Scientist: The target is an Algoriphagus protein annotated as containing an alpha-amylase/branching enzyme C-terminal all-beta domain, and the binder is a 74-residue minibinder.

Target sequence: MGEYMELHSFNRSQNPAYTNKAFAFARWDESQKLIVVTNFDEFQSVKTTLKLSPELLKAWNLKAGEREIKEVMFGKKKTTLRVTDTGAEIDLDFGPWESAVFEVR

Starting binder: SLFEFKNRYEIKVYAAEQFLKELKKENFDPKALKRIEKILKKAKKVVKDGGDEKAMKKIRKDFNSALVEAYKAN

Structure prediction before any mutation:
């Protein structure tokens, strides 16, 4: 079960660096928070940032600061989550057709 | 549990289904959305049947092509 929130529409409107062939969403429950990202481009890599929507930040109440977050489903991919008073973002470095499930603690 | 997937293709199909739901909220050509929907139905069956690599490679190509066409028409 658990909660769901898409991040696509916020990034499409508020993040000029976001590609229209990527799709990101959040899933969570009381024990786990996940950010799922997929690059649906067959040919192009994606190197950009993913912005977390204000609604997600409110729901997760993340503390300010930087932290490493790790992929928990497909491999050993790691990235940085940066949280400030005004927003949060995750670095994306994906090859074509690559997916990742990041756990946020 | 938030995800209970048997193979790596299940998460991509799930993500693609959520992606289509968001695309339906925008003003895309209905024919383009219908093409994406048909590809996803095939992908769901392929994944349910064990995720044949050759079939999934074709799904990957078809889905990329459908997205390109959808955005060009929009």
């Amino acid at each position: 079960m658990g909660e769901y929130m898409e991040l696509h529409s916020f990034n499409r409107s508020q993040n000029p660096a976001y590609t229209n062939k990527a799709f990101a969403f959040a899933r969570w429950d009381e024990s786990q928070k996940l950010i799922v990202v997929t690059n649906f481009d067959e040919f192009q890599s994606v190197k950009t940032t993913l912005k977390l929507s204000p609604e997600l930040l409110k729901a997760w109440n993340l503390k300010a600061g930087e932290r490493e977050i790790k992929e928990v489903m497909f491999g050993k991919k790691k990235t940085t989550l940066r949280v400030t008073d005004t927003g949060a973002e995750i670095d994306l470095d994906f090859g074509p057709w690559e997916s990742a499930v990041f756990e946020v603690r | 549990s938030l995800f209970e997937f048997k193979n790596r293709y299940e998460i991509k199909v799930y993500a693609a289904e959520q992606f289509l739901k968001e695309l339906k909220k925008e003003n895309f050509d209905p024919k383009a959305l219908k093409r994406i929907e048909k590809i996803l139905k095939k992908a769901k069956k392929v994944v349910k049947d064990g995720g044949d690599e050759k079939a999934m490679k074709k799904i990957r190509k078809d889905f990329n092509s459908a997205l390109v066409e959808a955005y060009k028409a929009n």

What is the site like?

Colleague: All structures and binding outcomes here are computed predictions, with nothing measured in an assay. The site is mostly strands and loops, rich in aromatic side chains. The binder's first helix lies across target F23, F25, F40, F74 and W97. Its N-terminal loop reaches target R27 and L34, and its third helix meets the polar N20, K21 and E42. This design is our first reference.

Scientist: Does F19→M, in the binder's first helix, improve predicted binding over the reference?

Colleague: No, it is on a par. Phenylalanine touches target H8, K21, F23 and F40, while methionine keeps only the aromatic pair, F23 and F40. Binder I11 also loses target M73. A flexible hydrophobic chain seems sufficient here, but the reference stays.

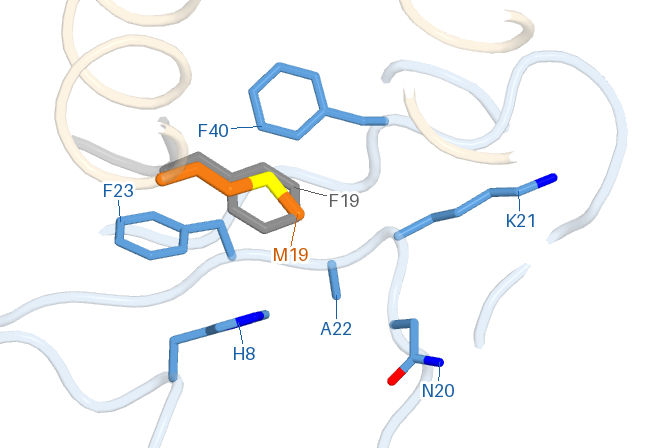
F19→M beside target H8, K21, F23 and F40, with the old side chain gray, the new one orange and target residues blue. In every panel, a dashed line is a polar contact in that particular model; a bond that most other predictions lack is treated as absent in the text.

Scientist: Does E22→D, further along that helix, weaken predicted binding?

Colleague: Yes, it is weaker, so we keep glutamate. Glutamate lies against target F23 and the like-charged E6. Aspartate trades packing on E6 for H8, hydrogen-bonds to S9 and forms a salt bridge with R12, yet its charge remains near E6. Those gains don't explain a decline, though aspartate's poorer fit to helices may contribute.

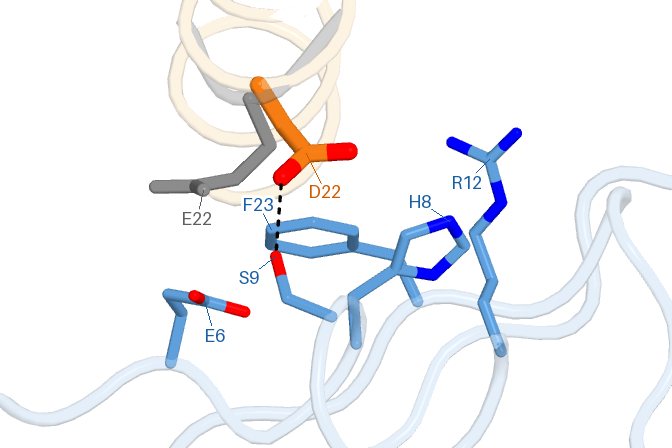
E22→D with target E6, H8, S9, R12 and F23.

Scientist: Does R60→H, in the third helix, weaken or strengthen the modelled association?

Colleague: It does neither. Both side chains rest against target E42 and W97, and the hydrogen bond moves from the backbone of E42 to that of F40. Binder E26 loses its salt bridge to target R12, and binder F63 leaves target W97, without an evident net cost.

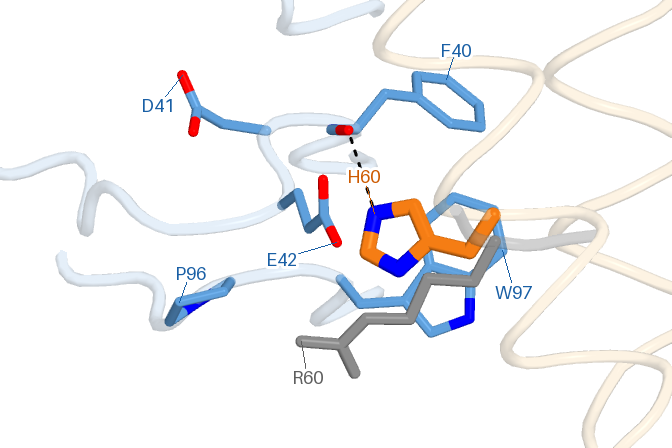
R60→H with target F40, E42 and W97.

Scientist: Is predicted binding enhanced by I11→Y + K61→F, in the first and third helices?

Colleague: No, it is essentially unaltered. Isoleucine touches target V36, M73 and F74. Tyrosine keeps F74, reaches V101, and hydrogen-bonds to S99 and the A100 backbone, while binder K12 loses its own bond to S99. At binder position 61, contact shifts from target E42 to F43. Gains and losses may cancel, and the replacements can't be judged separately.

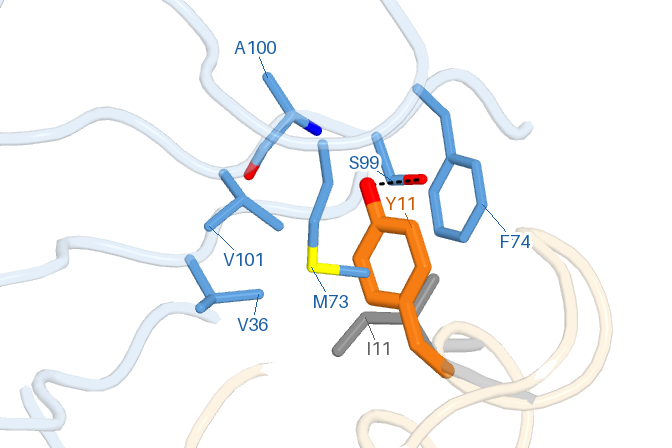
I11→Y with target V36, M73, F74, S99, A100 and V101.

Scientist: Does I11→L alone show higher predicted affinity than the reference?

Colleague: Yes, higher, and this mutant becomes the reference. Leucine gives up target V36 and M73, keeps F74 and adds V101. Binder F5 now also meets target F74, and binder R8 hydrogen-bonds to its backbone. Leucine branches further from the backbone and suits helices better, which may help this end of the helix settle against F74.

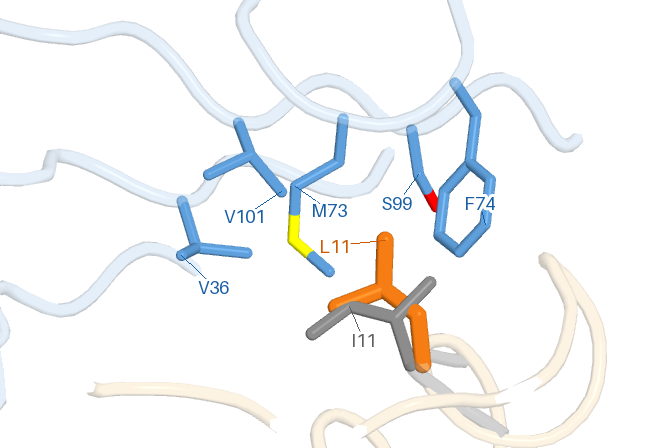
I11→L with target V36, M73, F74 and V101.

Scientist: Is the predicted effect of R8→E, early in the first helix, positive, negative or null?

Colleague: Null. Glutamate still lies against target F74 but cannot donate arginine's hydrogen bond to the backbone. Binder F3 loses target M73, and binder F5 loses F74. So those contacts look dispensable, and this position accepts either charge.

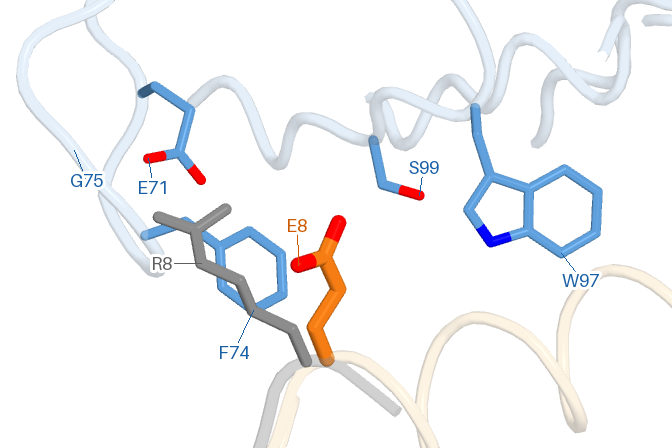
R8→E with target E71, F74 and G75.

Scientist: Does F19→Y improve on the reference's predicted binding?

Colleague: No, they are level. The ring keeps target H8, F23 and F40, loses K21, and gains a hydrogen bond to the N20 backbone. Binder F5 and R8 loosen their hold on target F74, and binder A15 leaves F40. The new bond may merely offset the losses.

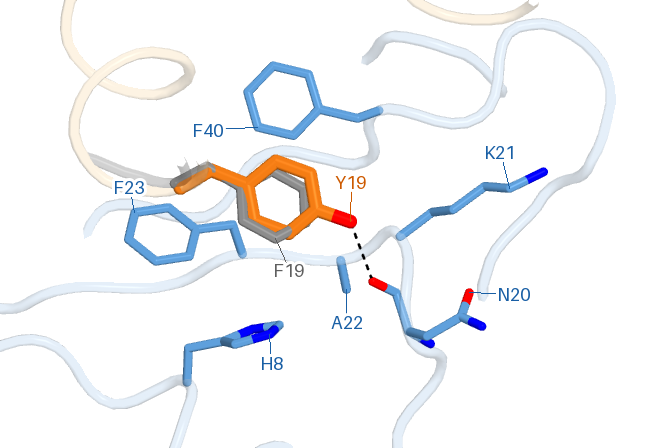
F19→Y with target H8, N20, K21, F23 and F40.

Scientist: Does E22→Q + K61→R make for a weaker binder in the predictions?

Colleague: No, a stronger one, and both replacements enter the reference. Glutamine keeps target E6 and F23 and adds H8, without placing a negative charge beside E6. Arginine lies against target E42, which lysine only grazes in the previous reference. Binder Y71 also gains a hydrogen bond to target H8. Both replacements suit acidic neighbours, but neither can be credited alone.

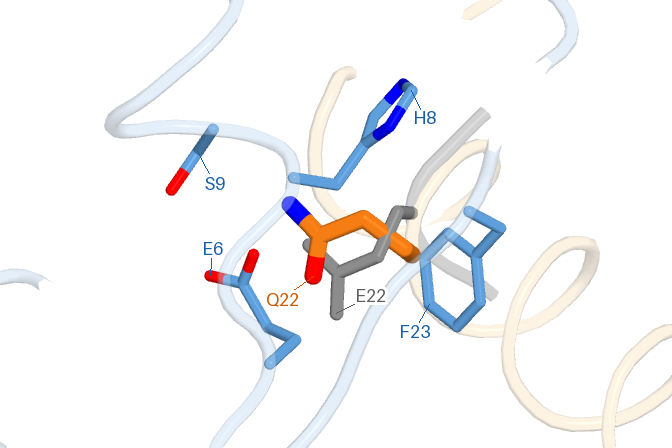
E22→Q with target E6, H8 and F23.

Scientist: Does R60→K strengthen or weaken the predicted association?

Colleague: Neither. Lysine stays on target W97 but loses arginine's packing and backbone hydrogen bond at E42. Binder K12 also loses its hydrogen bonds to target W97 and S99. Arginine, histidine and lysine all touch W97, so that contact may matter more than any particular bond.

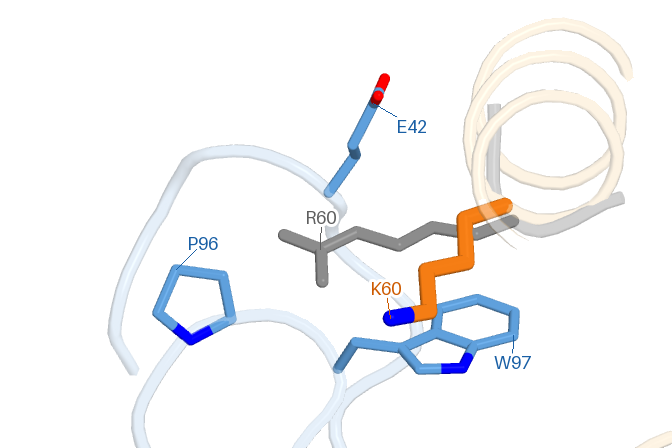
R60→K with target E42, P96 and W97.

Scientist: Is modelled binding enhanced by V68→D, late in the third helix?

Colleague: Yes, enhanced, so aspartate joins the reference. Valine hardly reaches target K21, whereas aspartate forms a salt bridge with it. Binder F19 regains contact with K21, and binder Q18 meets target F25. A polar partner probably suits the lysine's charged tip better than a hydrocarbon does.

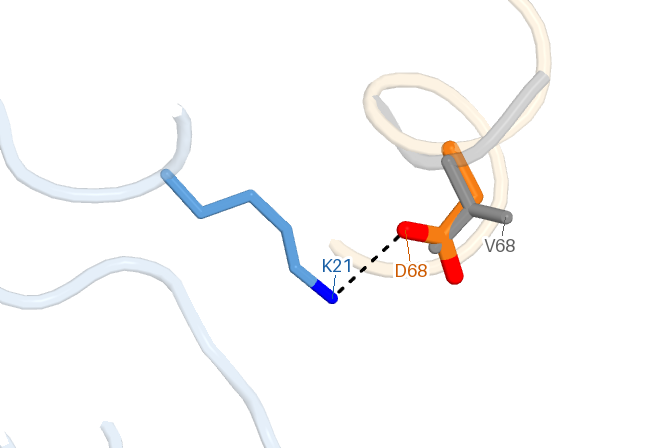
V68→D with target K21.

Scientist: Does N7→L, in the loop before the first helix, raise predicted affinity?

Colleague: No, it falls sharply, and asparagine stays. Asparagine just brushes target F74. Leucine packs against M73 and F74, but binder L2 loses target R27, W28 and D29. Asparagine often caps the start of a helix or shapes a turn, so replacing it may disturb the loop.

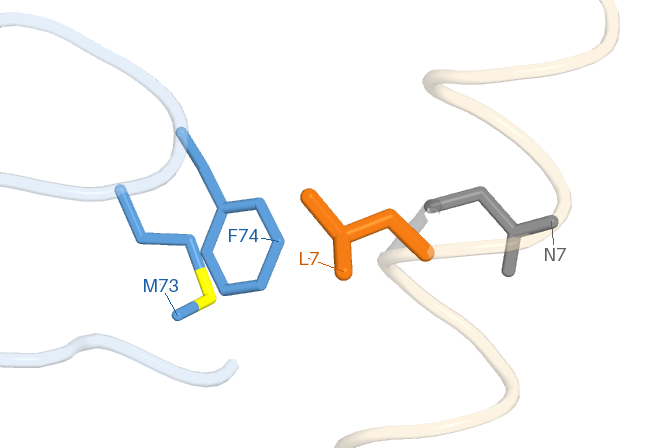
N7→L with target M73 and F74.

Scientist: Is F3→L, in the same loop, positive, negative or null for predicted affinity?

Colleague: Null. Phenylalanine spans target F25, R27, L34, V36 and M73, while leucine retains only L34. Binder L11 picks up target S99. The contacts don't explain why so much packing can go without a penalty.

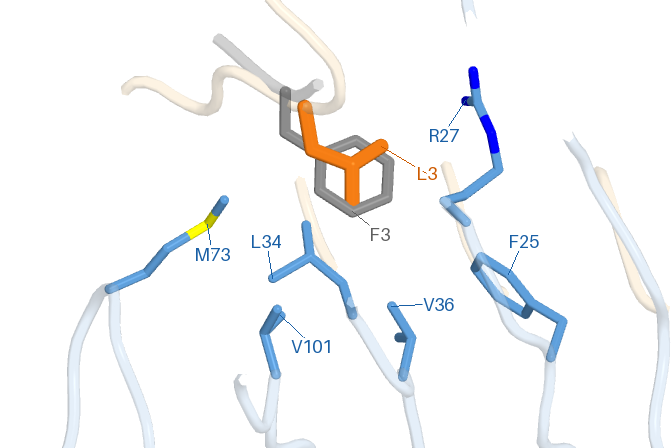
F3→L with target F25, R27, L34, V36 and M73.

Scientist: Does N7→F give better predicted binding than the reference?

Colleague: No, binding declines, though less steeply than with leucine. The ring finds no lasting target contact in place of asparagine's light touch on F74, and binder L2 again leaves target R27, W28 and D29. Both hydrophobic replacements cost something, whether or not they reach the target, which suggests a structural role for asparagine.

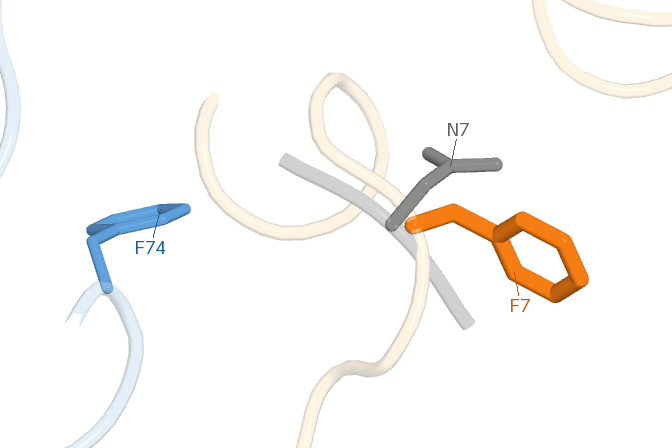
N7→F with target F74.

Scientist: Does F3→M make the modelled binding weaker?

Colleague: No, it is unchanged. Methionine preserves the contacts with target R27, L34, V36 and M73, missing only F25. This patch apparently doesn't require an aromatic ring.

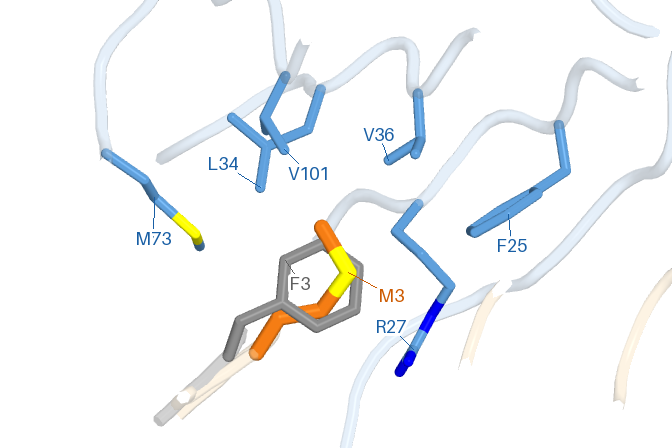
F3→M with target F25, R27, L34, V36 and M73.

Scientist: Is the predicted association weakened or strengthened by D68→S?

Colleague: Neither, so aspartate remains. Serine exchanges the salt bridge with target K21 for a hydrogen bond. That suggests the advantage over valine comes from offering the lysine a polar partner, with a full charge being optional.

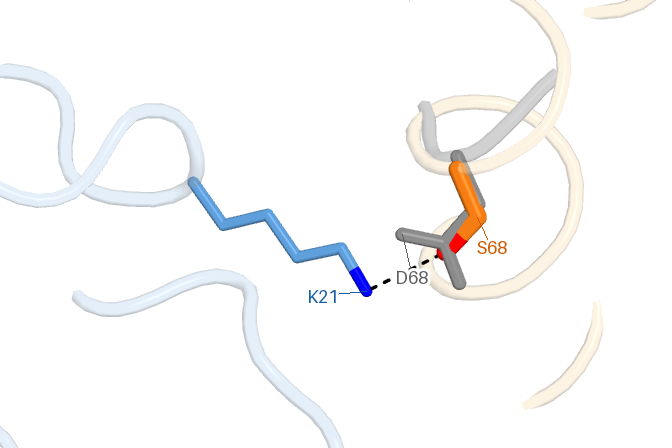
D68→S with target K21.

Scientist: Does F19→Y enhance predicted binding in the present reference?

Colleague: No, it is essentially unaltered here too. Tyrosine again trades target K21 for a hydrogen bond to the N20 backbone, this time with no losses elsewhere, so that exchange itself looks roughly even. Phenylalanine, tyrosine and methionine all cover target F23 and F40, probably this position's main job.

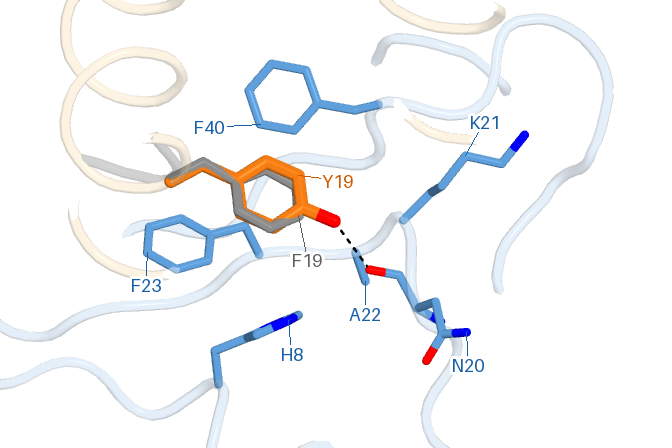
F19→Y with target H8, N20, K21, F23 and F40.

Scientist: Does F3→Q + L11→Q show greater predicted affinity than the reference?

Colleague: No, it is comparable. Binder Q3 keeps none of phenylalanine's contacts reliably, and Q11 holds target F74 while swapping V101 for M73. Binder L2 loses target R27, W28 and D29. New contacts may compensate: binder Y9 meets target W97, K12 packs against target S99, and R60 forms a salt bridge with target E42. Since L2 can lose those partners without a penalty, that loss alone is unlikely to explain the position 7 mutants.

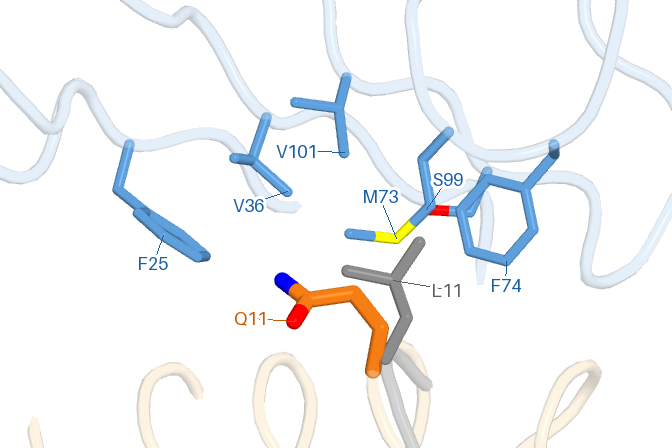
L11→Q with target M73, F74 and V101.

Scientist: Which design comes out best overall?

Colleague: The one carrying I11→L + E22→Q + K61→R + V68→D. It is predicted to bind far better than the start, and its modelled interface is confident.

Final binder: SLFEFKNRYELKVYAAEQFLKQLKKENFDPKALKRIEKILKKAKKVVKDGGDEKAMKKIRRDFNSALDEAYKAN

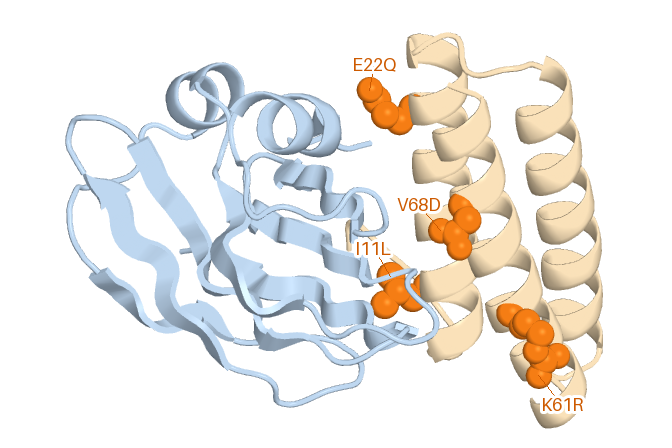
The final complex, with the target pale blue, the binder pale orange and the side chains that differ from the start as orange spheres.

Scientist: So what does this target want from a binder?

Colleague: The predictions favor hydrophobic cover for its aromatic surface, with polar partners around the edge. In the binder's first helix, leucine at 11 suits target F74 and V101 better than isoleucine does, and a large hydrophobic or aromatic side chain at 19 covers target F23 and F40. Binder K12, Y14, F63 and N64 also contact the site, but no mutant tests them.

At the edge, the predictions favor neutral glutamine at binder position 22, beside target E6, together with arginine at 61, beside target E42. Position 68 does well with a small polar residue, aspartate or serine, facing target K21. Positions 3, 8 and 60 tolerate the alternatives tried.

They argue against aspartate at binder position 22 and against replacing binder N7 with a bulky hydrophobic residue, even where such a change adds contacts with the target.